A tyrosine on one helix of an Asp/Glu racemase from Alphaproteobacteria marks one end of the site examined here. Beyond it lie a leucine and a valine, bordered by acidic side chains. The binder is a 63-residue miniprotein, with two helices joined by a loop. Every structure and binding outcome below is computed, and none has been measured.

Target sequence, possibly a single domain of the enzyme: MKLPFTLDKGVASTAALGLIVLETDETIEAEFRTLFNQTGIGLFHARIPVAQEITPETLPKMEAALPAAVGLLPSAFPMDVVGYACTSGATVIGADNISRIVTQTFPNAKTTDPITAVMAALQHLGIRRIGLVTPYVEDVSAAMINLLRSNSFEVVHFGSFEQKDDATVARISPDSIYNAICDIGVNDDVEAVFVSCTNLRTFDVIERAETLIEKPVISSNQALAWHMAELAKLSGVIAGPGSLFTERGLNRNFSTI

Starting binder: SEELIRRLRKLLRIADHRADKRVAAAENDDILSPEATAHIKRQAERRHETIARAREVLDELES

Predicted complex (target, then binder):
């Protein structure tokens, strides 16, 4: 018996979001699950092979893998936004190259990545002087500091867990991350703390840290989710952690008298 | 003018209380480093000093 049917727009009837996740990332999918769960919002993932080290020799391999990963996103309909979820990778590859590669498959998609999203978040909040927390070895962190400075942000305090192994990064305790945020964030010349890396578990500590240091805390995953929502015209629909996602973040009143 | 002074005094009391609550939160947090707690205490001391100076100005306006 041939069954009759009708068609509708499917699960992504309001917005279609694509997320390119590192093969070693254990965190971002869990953190994003709480954000993009409204009816009509489709969030589609593809995992991408990760180079062990980002160098001039490995950069072509990381960039070269991106078209194949984008090609695994559903292509029967347009993506509204595609996020490349690697902070250090985006720092080296560059936002323009990420956009060029994604738009070969999704010509009208807007694109973002954690470092682009963090800079957009900092600009939105009117912040220039930041404390930076990373899990990276020195060379990787230095490249990120240089990119931030070239975009008129100042890294006035910096700390790192200095780990090479992504599995170790995924297991750094939320308490250790909270402590690092507060140690950097209490300094008077810090206006906000940026916690870098999509594999650090930040969502459960952002608000507690913000309360204590009285300044915004911006994580890679938080900013990426926020910016993807902005680009998809979902502002005010998506509830997320911290002052970045509140109207208070837009009108900021962290200053004391 | 008396209403504005009253409102400013209330805001200064709120600011003093908020600084004290922040120090209490830091001292009761078993995760914070001693260095972070010390920074928070110094910040609170500076805020109390600024608030005290502001109260002196309000006292002069009422005299």
């Amino acid at each position: 018996m041939k069954l009759p049917f009708t068609l509708d727009k499917g699960v992504a009837s309001t917005a279609a979001l694509g997320l390119i996740v590192l093969e070693t990332d254990e965190t971002i999918e869990a953190e994003f699950r709480t954000l993009f769960n409204q009816t009509g919002i489709g969030l589609f993932h593809a995992r991408i092979p990760v180079a062990q080290e980002i160098t001039p020799e490995t950069l072509p391999k990381m960039e070269a893998a991106l078209p194949a990963a984008v090609g695994l996103l559903p292509s029967a309909f347009p993506m509204d936004v595609v996020g490349y979820a690697c902070t250090s990778g985006a720092t080296v590859i560059g936002a323009d190259n990420i956009s060029r590669i994604v738009t070969q498959t999704f010509p009208n998609a807007k694109t973002t990545d954690p470092i682009t999203a963090v800079m957009a978040a900092l600009q939105h909040l009117g912040i220039r002087r930041i404390g930076l927390v990373t899990p990276y070895v020195e060379d990787v962190s230095a490249a990120m500091i240089n990119l931030l400075r070239s975009n008129s942000f100042e890294v006035v305090h910096f700390g790192s867990f200095e780990q090479k192994d992504d599995a170790t990064v995924a297991r750094i305790s939320p308490d250790s991350i909270y402590n690092a945020i507060c140690d950097i964030g209490v300094n008077d010349d810090v206006e906000a703390v940026f916690v870098s890396c999509t594999n650090l578990r930040t969502f459960d500590v952002i608000e507690r840290a913000e309360t204590l240091i009285e300044k915004p805390v911006i994580s890679s995953n938080q900013a990426l989710a926020w910016h993807m929502a902005e680009l998809a015209k979902l502002s005010g629909v998506i509830a997320g952690p911290g002052s970045l996602f509140t109207e208070r973040g837009l009108n900021r009143n962290f200053s004391t008298i | 003018s008396e209403e504005l002074i009253r409102r400013l005094r209330k805001l200064l009391r709120i600011a003093d209380h908020r600084a004290d609550k922040r120090v209490a939160a830091a001292e009761n947090d078993d995760i914070l480093s001693p260095e972070a707690t010390a920074h928070i205490k110094r910040q609170a001391e500076r805020r109390h000093e600024t608030i005290a100076r502001a109260r002196e100005v309000l006292d002069e306006l009422e005299s």

The binder's loop residues D29 and I31 lie against the target's Y178, while L32 rests on the target's C182 and L212. On the binder's second helix, A36, H39 and I40 gather around the target's V186. Binder arginines pair with target acids: R22 and R47 with E214, and R46 with D188. Each variant makes a substitution in the binder and is compared with the parent sequence, the best design up to that point.

## Variant 1: I31H

The predicted affinity of the I31H variant comes out far behind that of the parent sequence. In the parent, I31 packs against the target's D175, Y178 and N179; with histidine, the binder has no reliable docked position. A polar ring may fit poorly in the loop as it stands, though no dependable contacts are available to confirm this. I31 is retained.

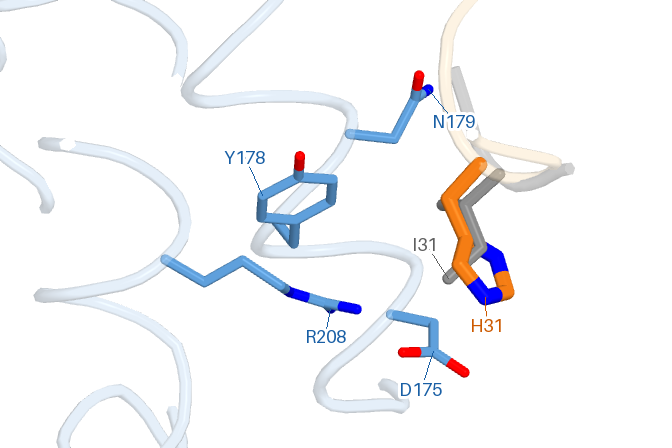
I31H beside the target's D175, Y178 and N179, with the old side chain gray, the new one orange and target residues blue. Each close-up shows one of several predicted models, with close polar atoms joined by dashes; the description keeps to bonds found in a majority of the models.

## Variant 2: I40F

With I40F in place, modelled binding is much weaker than for the parent sequence. I40 sits against both V186 and L212 of the target, and the variant yields no convincing complex. Phenylalanine is also hydrophobic, so the likely difficulty is shape: its broad, rigid ring may not fit where isoleucine does. The substitution is dropped.

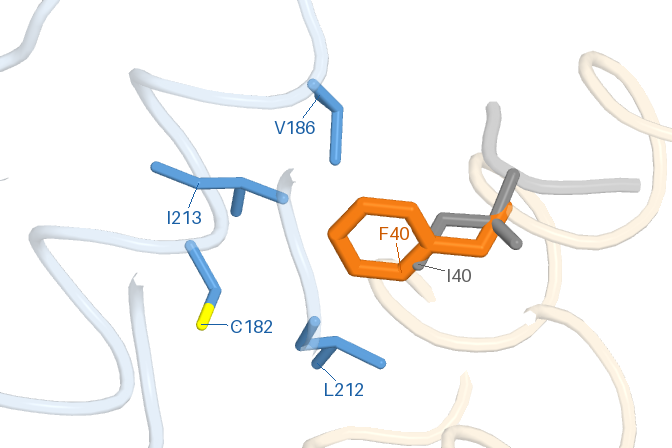
I40F with the target's C182, V186, L212 and I213.

## Variant 3: L12D

When L12D is introduced, the complex is predicted to be weaker. L12, on the binder's first helix, has no persistent contact with the target, yet the variant cannot be placed with confidence. Interface contacts do not explain this. Aspartate is a poor helix former and may unsettle the binder's own fold. L12 stays.

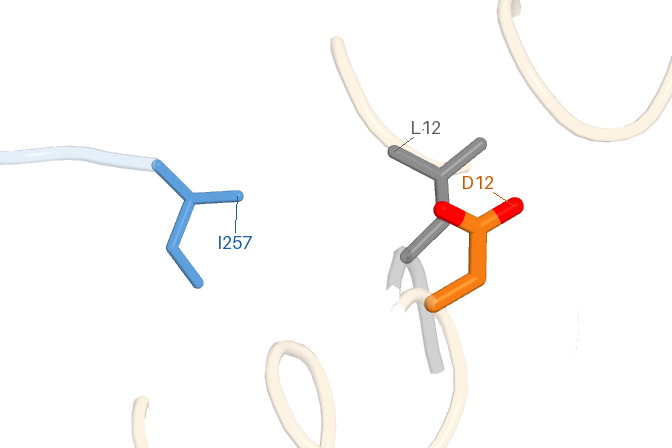
L12D and the target's I257.

## Variant 4: R47H

The R47H variant's computed affinity sinks far below that of the parent sequence. R47 reaches from the second helix to form a salt bridge with the target's E214, and without it no trustworthy arrangement emerges. Histidine is shorter and mostly uncharged at neutral pH, so it probably cannot sustain the pairing. Arginine is kept.

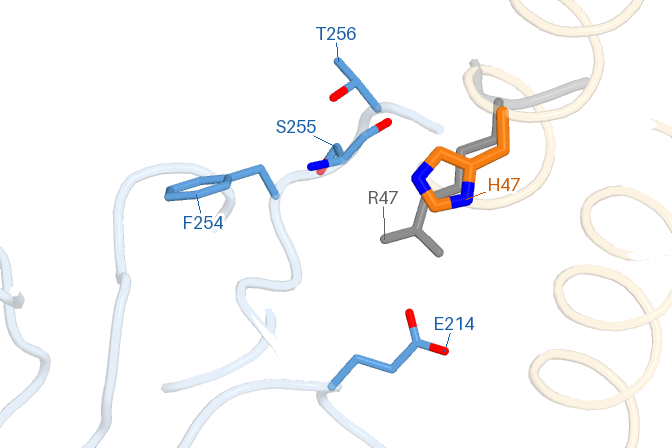
R47H near the target's E214, F254 and S255.

## Variant 5: R46M

Next to the parent sequence, the R46M variant is expected to bind the target worse. R46 forms a salt bridge with D188 in a target loop, whereas the variant's placement is uncertain. Methionine is long and flexible but neutral, which suggests that the charge matters here. The parent is unchanged.

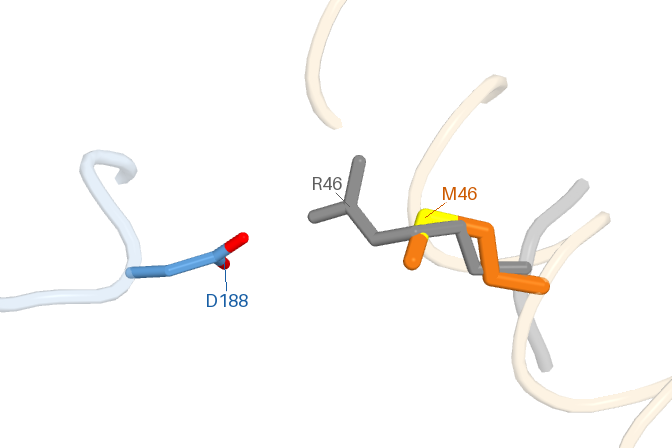
R46M opposite the target's D188.

## Variant 6: I40K

Given I40K, the binder is predicted to bind far worse. The packing of I40 on the target's V186 and L212 gives way to no well-defined complex. Lysine would bring a charge onto a nonpolar patch, where shedding water is costly. Together with I40F, this implies a need for both hydrophobicity and a compact shape. I40 remains.

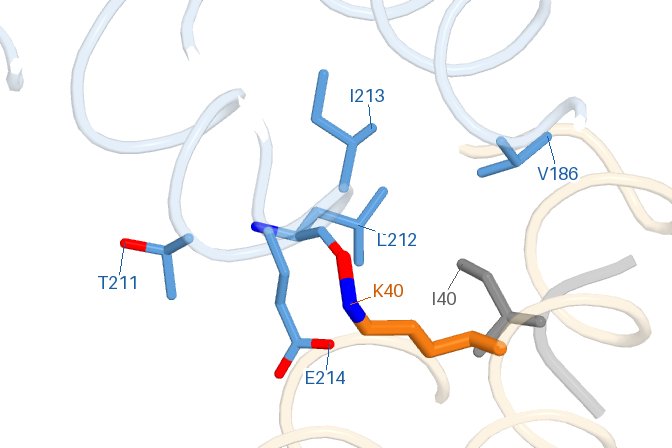
I40K among the target's V186, L212, I213 and E214.

## Variant 7: A26Y

Set against the parent sequence, the A26Y variant falls far behind in predicted affinity. A26, on the first helix, only grazes the target's L212, and the tyrosine variant finds no dependable fit. A light contact need not mean spare room: the large ring may collide with the target or displace the binder's loop. Alanine is retained.

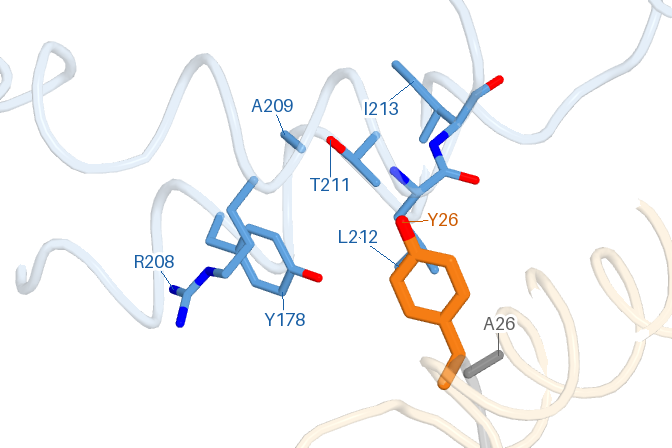
A26Y laid onto the parent's pose, near the target's Y178, R208 and L212.

## Variant 8: L32V

With L32V in place, computed binding is stronger than for the parent sequence. Leucine packs on the target's C182 and L212; valine keeps L212 but meets Y178 in place of C182. Elsewhere, the binder's I51 gains contact with the target's I257. The shorter, beta-branched side chain may seat the loop more comfortably while remaining hydrophobic. L32V enters the parent sequence.

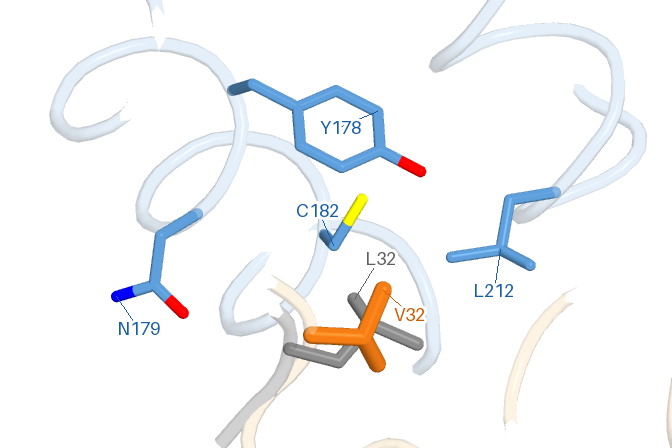
L32V with the target's Y178, C182 and L212.

## Variant 9: I31H

When I31H is introduced alongside V32, the modelled complex is tighter than that of the parent sequence. Like isoleucine, H31 packs on the target's D175 and Y178. It also hydrogen-bonds to D175, and a backbone hydrogen bond replaces the packing on N179. The binder's I51 loses its contact with the target's I257, which therefore seems dispensable.

The same substitution fares far worse beside L32, so its value depends on its neighbour. Valine plausibly lets the loop present the imidazole ring to the aspartate. I31H is carried forward with L32V.

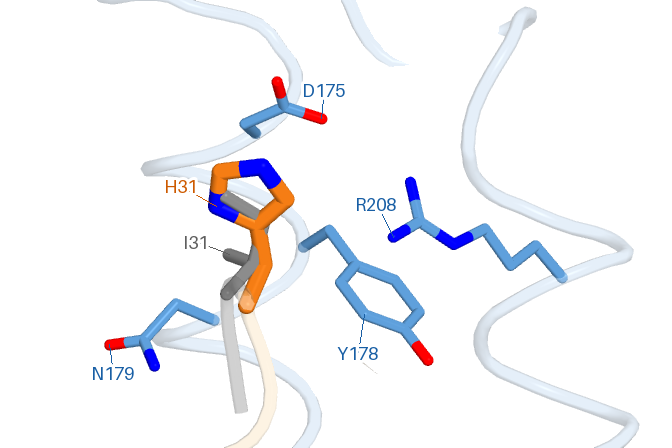
I31H in the V32 background, with the target's D175, Y178 and N179.

## Variant 10: L11Q

The L11Q variant's predicted affinity stays about level with that of the parent sequence. Neither leucine nor glutamine at this first-helix position makes a lasting contact with the target, and both suit a helix, which may explain the tolerance. The substitution is not adopted.

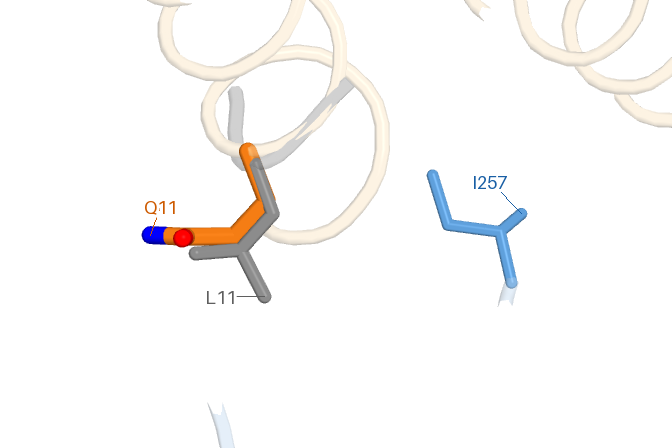
L11Q and the target's I257.

## Variant 11: H39T

Next to the parent sequence, the H39T variant is predicted to bind better. Histidine and threonine both pack on the target's V186, so the contacts do not reveal the reason. An imidazole ring may simply be an awkward neighbour for this valine. H39T joins the parent sequence.

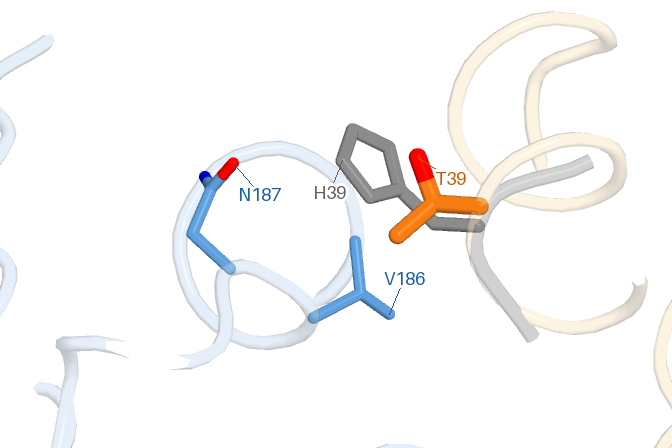
H39T beside the target's V186 and N187.

## Variant 12: L11Q

If the parent sequence, now carrying T39, is given L11Q, it is expected to bind about as well as before. Again, neither side chain engages the target consistently. L11 is left in place.

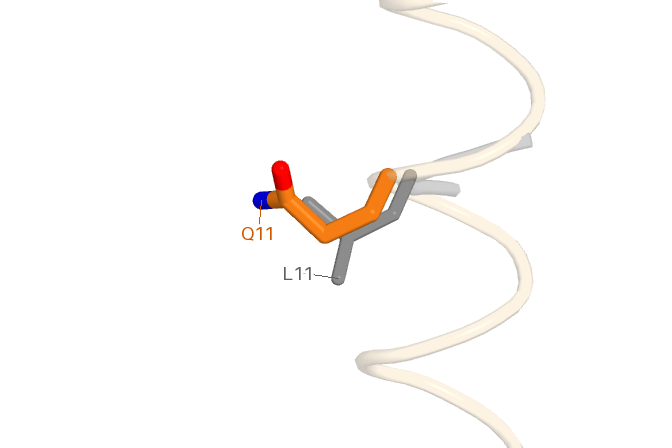
L11Q, with no target residue near enough to be drawn.

## Variant 13: A25L

In computed affinity, the A25L variant comes out roughly even with the parent sequence. A25, on the first helix, brushes the target's L212; leucine also reaches T211, but both contacts are faint. The added nonpolar surface apparently finds little to pack against, and A25 stays.

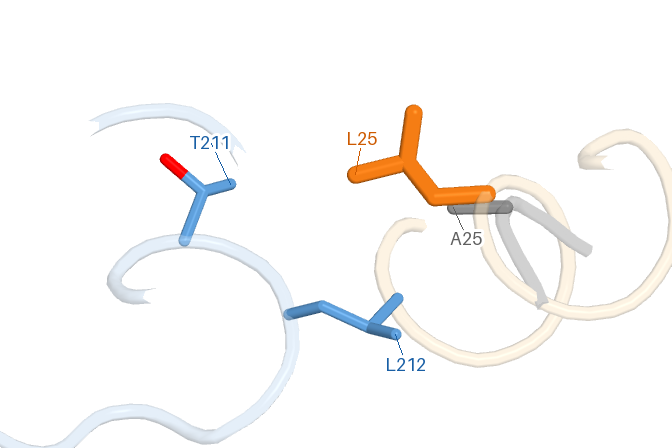
A25L near the target's T211 and L212.

## Variant 14: A25D

With A25D in place, predicted binding is about the same as for the parent sequence. Aspartate, like alanine, only skims the target's L212. Tolerance of both a charge and a larger hydrophobe suggests that this position faces mostly solvent, unlike the adjacent A26. Alanine is again kept.

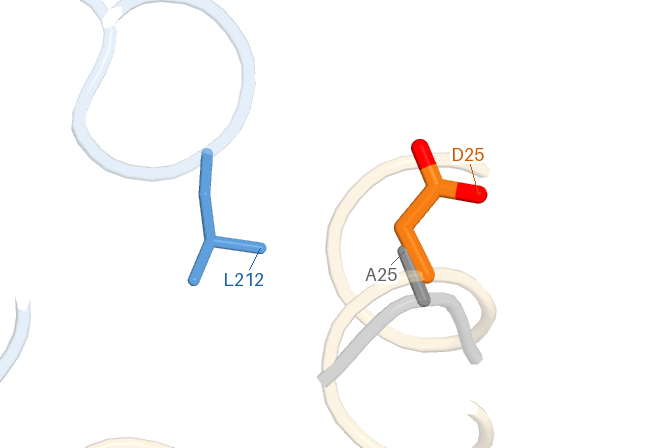
A25D near the target's L212.

## Variant 15: T39Q

When T39Q is introduced, the modelled complex is essentially as tight as before. Glutamine preserves the packing on the target's V186 and adds a hydrogen bond to D188. That bond may gain little because the binder's Q43 and R46 already engage D188, and because it competes with water. Since the longer glutamine matches threonine, small size alone cannot explain the earlier gain over histidine. T39 is retained.

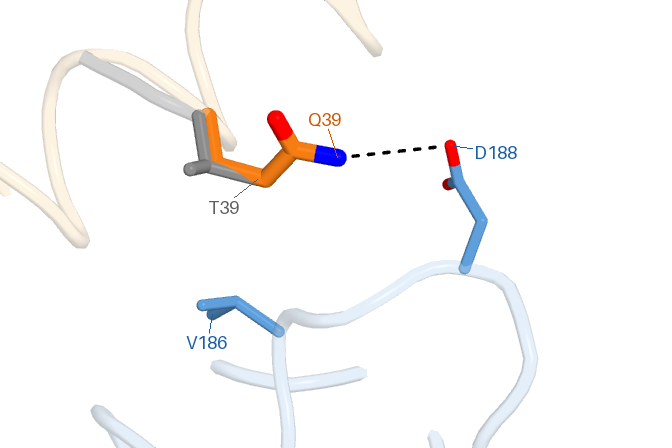
T39Q with the target's V186 and D188.

## What the target asks of a binder

The best design carries I31H+L32V+H39T. It is predicted to bind far better than the starting binder, through a confidently modelled interface.

Best sequence: SEELIRRLRKLLRIADHRADKRVAAAENDDHVSPEATATIKRQAERRHETIARAREVLDELES

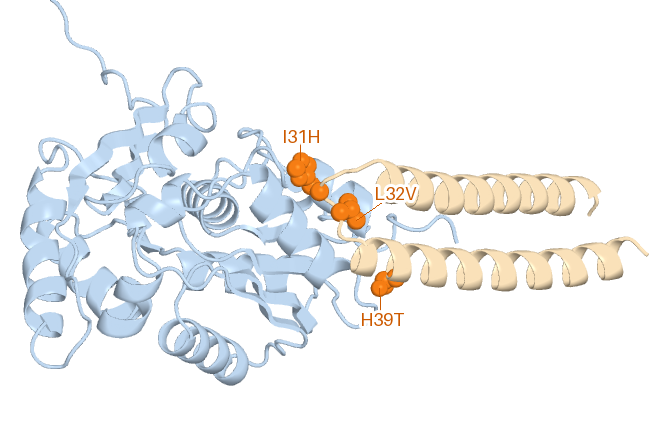
The whole complex, with the target pale blue, the binder pale orange and the side chains that differ from the start as orange spheres.

At the centre, the predictions favor compact nonpolar residues: binder I40 against the target's V186 and L212, and V32 against Y178 and L212. Threonine or glutamine suits binder position 39, beside V186. Histidine at 31 is favored for its fit to the target's D175 and Y178, but with valine rather than leucine at 32.

Around the rim, the predictions favor keeping binder R46 and R47 opposite the target's D188 and E214. The modelled interface also pairs binder R22 with E214, D29 with Y178 and R208, S33 with D183, and Q43 with V186 and D188, although these binder positions are untested.

Positions 11 and 25 tolerate the substitutions tried but gain nothing. The predictions argue against an aromatic ring or a positive charge at 40, a bulky ring at 26, aspartate at 12, and loss of the positive charge at 46 or 47.